Engineer: How does an antibody grip a surface where acidic strands lie beside loops bearing arginine, threonine and methionine? The target is a putative beta-lactamase-inhibitor-like PepSY-like domain-containing protein from Chitinophagaceae.

Its sequence is: MKMLMLLAVLLTGSAALAQDVPASQVPASITKAFRAKFPRTTGLDWEKKGNLYEADFDVNMVDHKALFDETGKLVAFKRDIRNADLPAAVKKTIQADYKDYRIDDVQRLERNGEVYYQVELDGKPGDQKLVFTKDGKVDSTQQYW

The starting Fv, numbered sequentially along each chain, is: VH: QVQLVQSGAEVKKPGSSVKVSCKASGGDFRYYIISWVRQAPGQGLEWMGSIIVIYDTTNYAQKFQGRVTITADESTSTAYMELSSLRSEDTAVYYCARLTRRRFDHWGQGTLVTVSS VL: DIQMTQSPSSVSASVGDRVTITCRASQGISKYLNWYQQKPGKAPKLLIYAAKSLQSGVPSRFSGSGSGTDFTLTISSLQPEDFATYYCQQSYSDFTFGQGTKVEIK

Predicted structure:
Amino acid sequence: MKMLMLLAVLLTGSAALAQDVPASQVPASITKAFRAKFPRTTGLDWEKKGNLYEADFDVNMVDHKALFDETGKLVAFKRDIRNADLPAAVKKTIQADYKDYRIDDVQRLERNGEVYYQVELDGKPGDQKLVFTKDGKVDSTQQYW
Amino acid sequence: QVQLVQSGAEVKKPGSSVKVSCKASGGDFRYYIISWVRQAPGQGLEWMGSIIVIYDTTNYAQKFQGRVTITADESTSTAYMELSSLRSEDTAVYYCARLTRRRFDHWGQGTLVTVSS
Amino acid sequence: DIQMTQSPSSVSASVGDRVTITCRASQGISKYLNWYQQKPGKAPKLLIYAAKSLQSGVPSRFSGSGSGTDFTLTISSLQPEDFATYYCQQSYSDFTFGQGTKVEIK
């Protein structure tokens, strides 16, 4: 599936080239929704990713990101968490299926009202970026953010 | 786009105080964390303290506790660092920097403070 | 206080060389390690944050690796504009910088 792998790499690369947006250019519906959901934040910066707006910010020194659509709907948000905060089922799957990898980064993701866990695993032949359900199953239909 | 512009160089006598300003532009200053980092001649970098502007909350490195005061004025988008009881070893370049998501992503140009008798 | 120790203190290198700088924390700091470049008379410039993430506008020849206590900055092919002093800095608890590594023309 060489063509499919090449296409996936190109799509991933394109999505990674988001454009910084000054706060004055973010639609008012989005900034209003942001302040309603996250009233006490610091370090706020905005990027435009296609037709979505990404807020990068801190809450109590914890890194957060949030995605809003053009109408001001919060479609996803995530925050850094500790390894200890992963559900036991997720840790069990990692120990069973990725035993030669080290957990490098973990985040709690809410997407369209559902909770997921993003885990970056460091190992050979290369790092793994996985999205888990709370029940410890890898969900390959969820794009790693 | 974010810019931090600092006040000019100063020459001070031992035992006096210095107050350095840091004017921010290119964003919403209320949501900044402004930090102060100094560098003695030929030496490395040393964090002194930070202010979370919207909460008016400061955090100081233990070494400077009691000698440093960091403030911010939202109406002028300006942060200040005041260092008291100056000694010759306080001769350094003093930087303001914005702390964003655990990193210093924007820096002022630096302010040389020389303490000599 | 978390102490950050860089190695080497200086390196002489030529344009095109691969340069590796290491940084060790006195205790575990997870991924919370940043790298800065500083040229004489200038403010530091952020290169790498969270151990491995490249700051916007930084050339891809710069890369970071590591977690916990041992971290590495790599410049894959040194360019004339890369002659500078490099600092690591932990952001796990307070902010402590390494003593710096000067990269000089051989």

Analyst: The structures and binding effects here are all computed, so they are plausible guesses rather than measurements.

Engineer: VL Tyr32, in CDR-L1, only grazes target Asp80. Does Tyr32Lys improve, impair or maintain binding?

Analyst: It likely improves predicted binding and becomes the baseline. Lysine forms a salt bridge with target Asp80, suggesting that positive charge suits this acidic patch. The pose also shifts, and VH Arg98 loses its bridge to target Asp45.

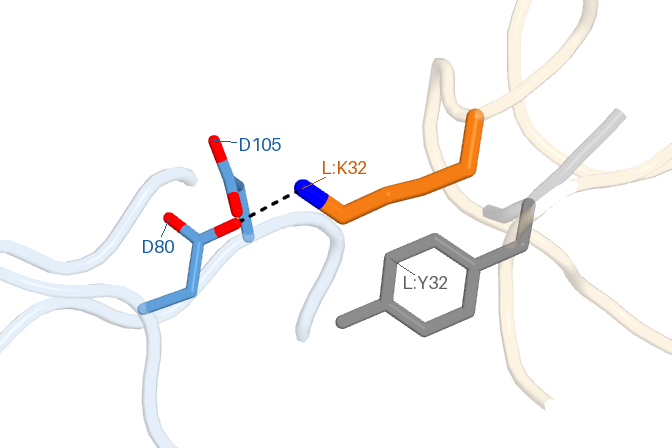
VL Tyr32Lys beside target Asp80 and Asp105, with the old side chain gray, the new orange and target residues blue. The close-ups each come from a single predicted structure, whose polar contacts are dashed; only those that persist from model to model count as bonds in the text.

Engineer: VH Ile33, in CDR-H1, rests against target Thr42 and Met61. What would you expect from Ile33Ala?

Analyst: Expect stronger binding, probably, so it is kept. Alanine just brushes target Thr42, while VL Ser30 gains a hydrogen bond to target Asp104. Removing bulk may let the Fv settle better, though the local contacts don't explain the gain.

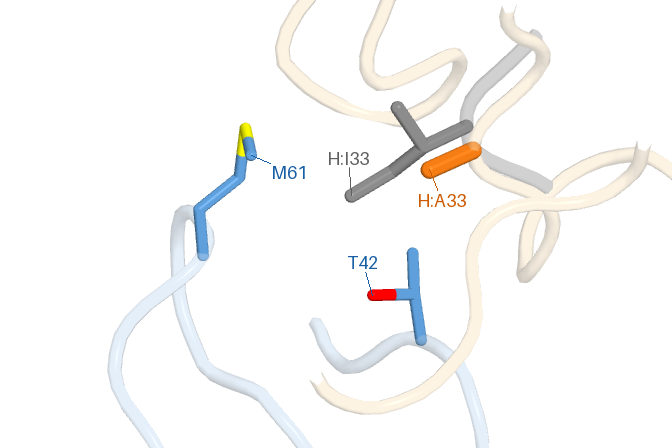
VH Ile33Ala beside target Thr42 and Met61.

Engineer: VH Tyr32 scarcely reaches target Thr42. What happens to binding with Tyr32Phe?

Analyst: It is predicted to stay put, and the baseline stands. Phenylalanine makes the same glancing contact, so the hydroxyl seems to add little.

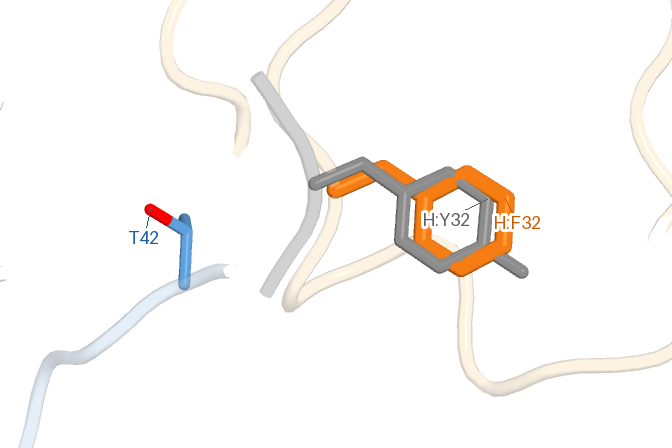
VH Tyr32Phe near target Thr42.

Engineer: The next round pairs VH Tyr31Met with VL Phe95Met. The original rings lie against target Arg35 and Met61, respectively. Does this variant bind more tightly?

Analyst: No, predicted binding is far weaker, and both mutations are dropped. No reliable pose emerges, so contacts cannot explain the loss or single out either mutation.

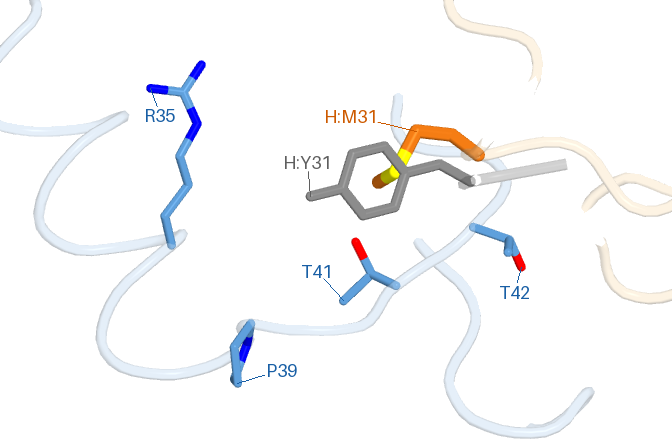
VH Tyr31Met with target Arg35, Pro39, Thr41 and Thr42.

Engineer: VH Tyr55, in CDR-H2, leans on target Arg40 and Asn60, while VL Ser93 has no lasting contact. Is binding gained or reduced with VH Tyr55Glu plus VL Ser93Thr?

Analyst: Gained, by prediction, and both carry forward. Glutamate stays against target Arg40 and adds a salt bridge to it, while threonine finds no regular partner. The charge pairing is a plausible reason, though neither mutation is isolated.

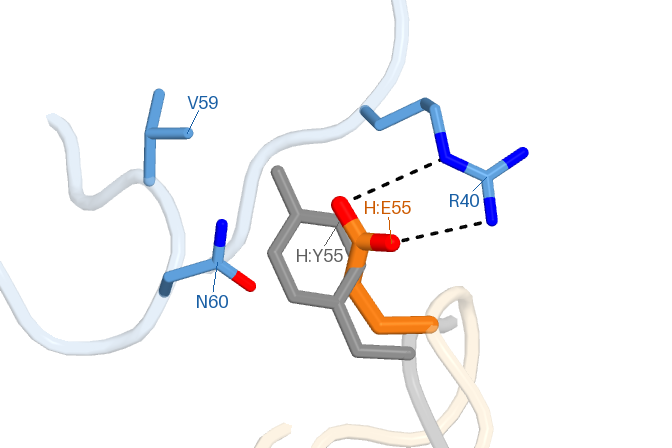
VH Tyr55Glu with target Arg40, Val59 and Asn60.

Engineer: VH Thr57 skims target Asn60. VH Arg101, in CDR-H3, forms a salt bridge with target Asp45, hydrogen-bonds to target Gly43 and Asp58, and lies along target Asp56 and Phe57. What should I expect from Thr57Ser with Arg101Asn?

Analyst: Expect much weaker binding, so neither is kept. Serine has no stable contact. Asparagine still meets target Asp56 and Asp58 but loses the salt bridge and the Gly43 bond, and VH Asp105 now sits near the like-charged target Asp45. Losing arginine's reach and charge probably hurts, although the serine may contribute.

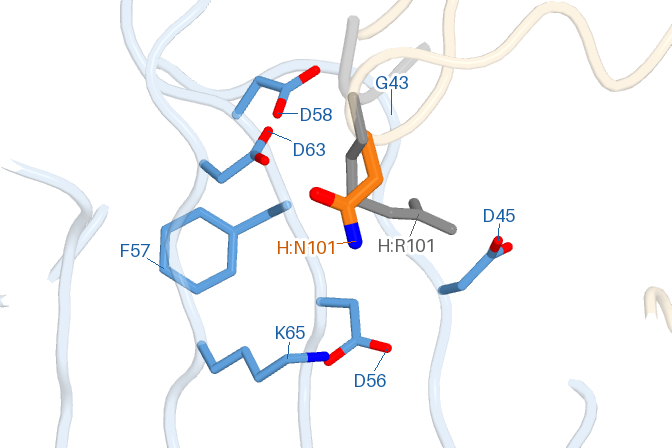
VH Arg101Asn among target residues including Gly43, Asp45, Asp56 and Asp58.

Engineer: VH Tyr31 contacts target Arg35, and VL Ser30 hydrogen-bonds to target Asp104. What happens with VH Tyr31Asn and VL Ser30Asn?

Analyst: Predicted binding goes up, and both join the baseline. VH Asn31 nestles against target Thr42 and hydrogen-bonds to the backbone of target Gly43 and Leu44. VL Asn30 bonds to target Asn83 while still touching target Asp104. Short amides seem to suit these polar groups, but either mutation could be responsible.

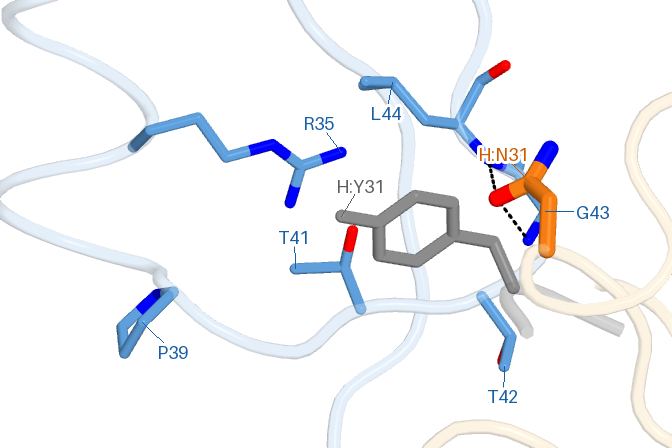
VH Tyr31Asn among target residues including Arg35, Thr42, Gly43 and Leu44.

Engineer: VH Ala33 only brushes target Thr42. Does Ala33Val bind more tightly than the baseline?

Analyst: No, modelled binding is essentially unchanged, so alanine stays. Valine reaches target Thr42 and Met61, but VH Asn31 loses hydrogen bonds to the target backbone. The effects may cancel.

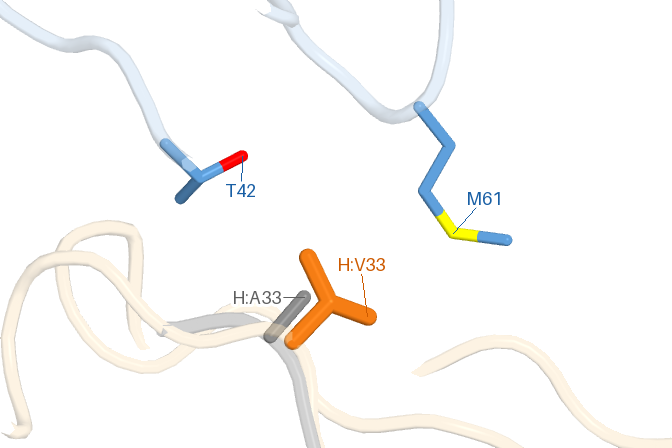
VH Ala33Val beside target Thr42 and Met61.

Engineer: VH Glu55 pairs with target Arg40, and VH Thr100 grazes target Gly43 and Asp58. Is binding gained or reduced with Glu55Gln plus Thr100Tyr?

Analyst: Neither, in the prediction, and the baseline holds. Glutamine trades the salt bridge for a hydrogen bond to target Asn60. Tyrosine covers target Gly43 and bonds to target Asp45. These contacts might offset the lost bridge, or both mutations might matter little.

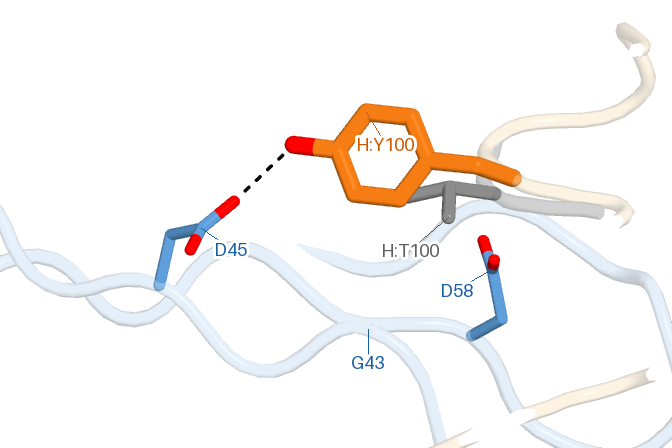
VH Thr100Tyr with target Gly43, Asp45 and Asp58.

Engineer: VH Ile52 sits against target Asn60 and Met61, and VL Thr93 hardly meets target Arg82. Estimate the effect of VH Ile52Val with VL Thr93Tyr.

Analyst: The pair likely maintains predicted binding and is not adopted. Valine keeps only target Met61, while tyrosine settles against target Arg82. VH Asn31 again loses bonds to the target backbone, perhaps balancing the added contacts.

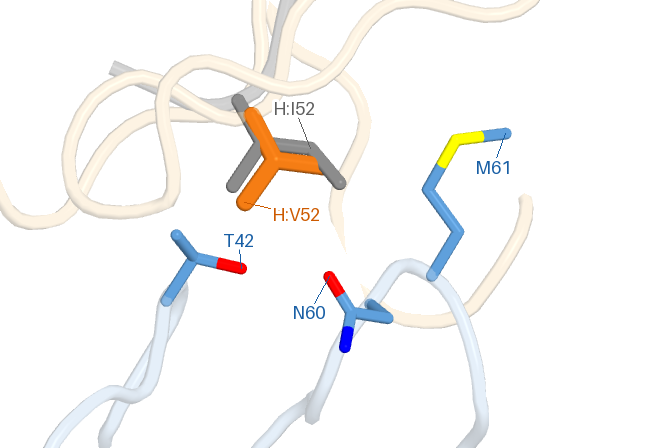
VH Ile52Val with target Thr42, Asn60 and Met61.

Engineer: VH Asn31 holds the backbone of target Gly43 and Leu44, and VL Lys32 now bridges to target Asp80 and Asp105. What would you expect from VH Asn31Tyr with VL Lys32Leu?

Analyst: Expect weaker binding, so both are discarded. Tyrosine returns to target Arg35, keeping a main-chain bond to target Gly43, and leucine finds no steady partner. Both remove polar interactions, so either could account for the decline.

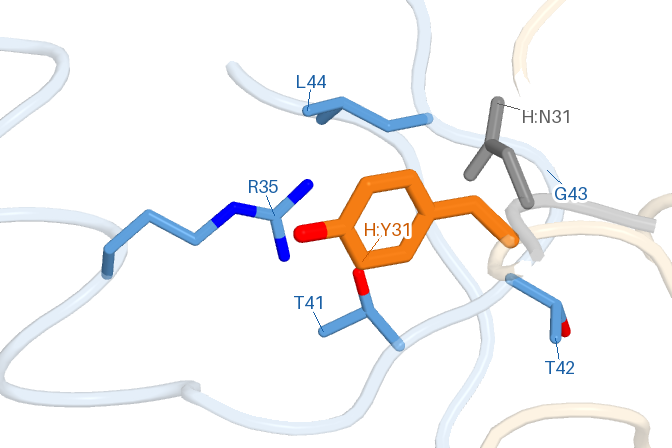
VH Asn31Tyr among target residues including Arg35, Gly43 and Leu44.

Engineer: VH Tyr32 still just skims target Thr42. What happens with Tyr32Phe on this baseline?

Analyst: Computed binding stays level, and tyrosine remains. Phenylalanine is equally peripheral, which again suggests a dispensable hydroxyl.

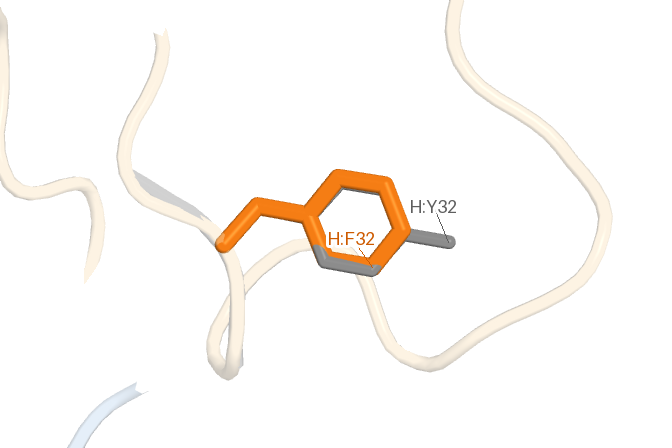
VH Tyr32Phe, with no target residue close enough to draw.

Engineer: VH Arg102 hydrogen-bonds to the backbone of target Met61, a residue VL Phe95 also touches. Does VH Arg102Val with VL Phe95Tyr bind more tightly?

Analyst: No, predicted binding is weaker, and neither is retained. Tyrosine preserves the contact with target Met61, but valine hardly reaches it. Its side chain cannot replace arginine's hydrogen bond, a possible cause that this paired round cannot confirm.

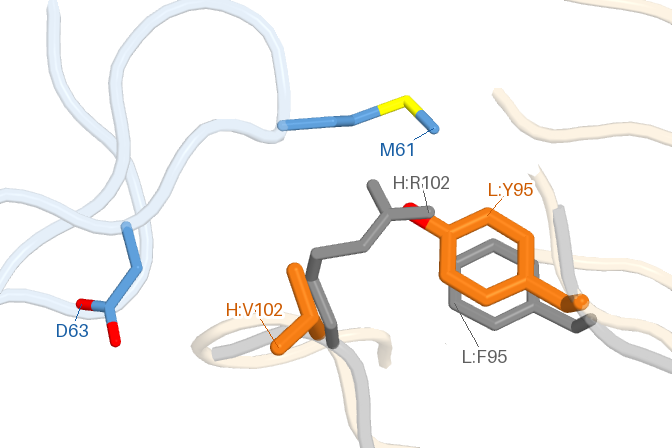
VH Arg102Val and VL Phe95Tyr with target Met61 and Asp63.

Engineer: VH Ala33 lightly touches target Thr42, and VH Glu55 bridges to target Arg40. Is binding gained or reduced with Ala33Lys plus Glu55Leu?

Analyst: Greatly reduced, by prediction, so the baseline stays. There is no dependable pose to interpret. Lysine might crowd a position that suits small residues, and leucine cannot form a salt bridge.

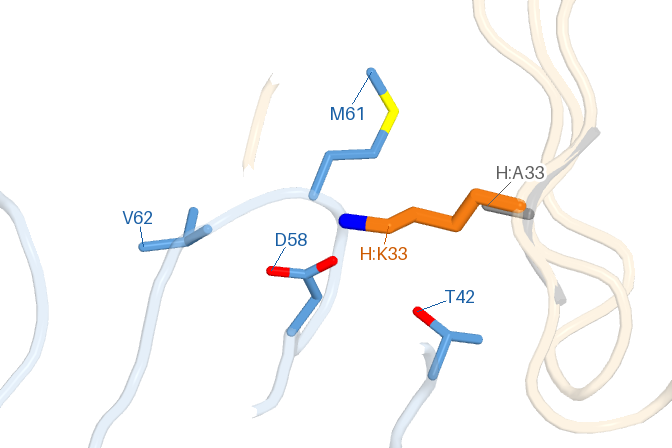
VH Ala33Lys laid onto the earlier design's pose, with target Thr42, Asp58, Met61 and Val62.

Engineer: Which design comes out best overall?

Analyst: The one carrying VH Tyr31Asn, Ile33Ala and Tyr55Glu with VL Ser30Asn, Tyr32Lys and Ser93Thr. It is predicted to bind far better than the start, with a confidently modelled interface.

Its sequence is: VH: QVQLVQSGAEVKKPGSSVKVSCKASGGDFRNYAISWVRQAPGQGLEWMGSIIVIEDTTNYAQKFQGRVTITADESTSTAYMELSSLRSEDTAVYYCARLTRRRFDHWGQGTLVTVSS VL: DIQMTQSPSSVSASVGDRVTITCRASQGINKKLNWYQQKPGKAPKLLIYAAKSLQSGVPSRFSGSGSGTDFTLTISSLQPEDFATYYCQQSYTDFTFGQGTKVEIK

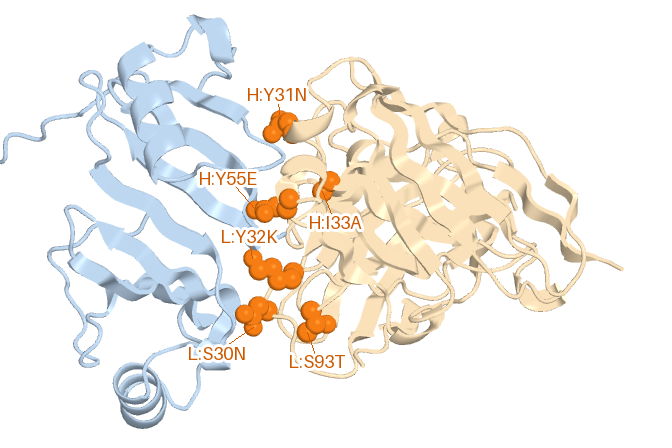
The final complex, with the target pale blue, the binder pale orange and side chains that differ from the start as orange spheres.

Engineer: What does this target want from a binder?

Analyst: The predictions favor long, positive side chains facing its acidic strands: VL Lys31 and Lys32 at the patch of target Asp80, Asp105 and Glu120, and VH Arg101 at target Asp45. Target Arg40 instead suits glutamate at VH 55, though glutamine is tolerated alongside VH Tyr100.

They also favor short hydrogen-bonding residues, with VH Asn31 on the target backbone, VL Asn30 at target Asn83 and framework VL Ser67 at target Arg102, Asp104 and Asp122. Hydrophobic VH Ile52, VH Leu99 and VL Phe95 surround target Met61, while VH Arg102 holds its backbone. VH 33 fares best as alanine or valine.

They argue against more bulk at VH 33, methionine at both VH 31 and VL 95, and neutral replacements for VL Lys32, VH Arg101 or VH Arg102, though most of these warnings rest on paired mutations.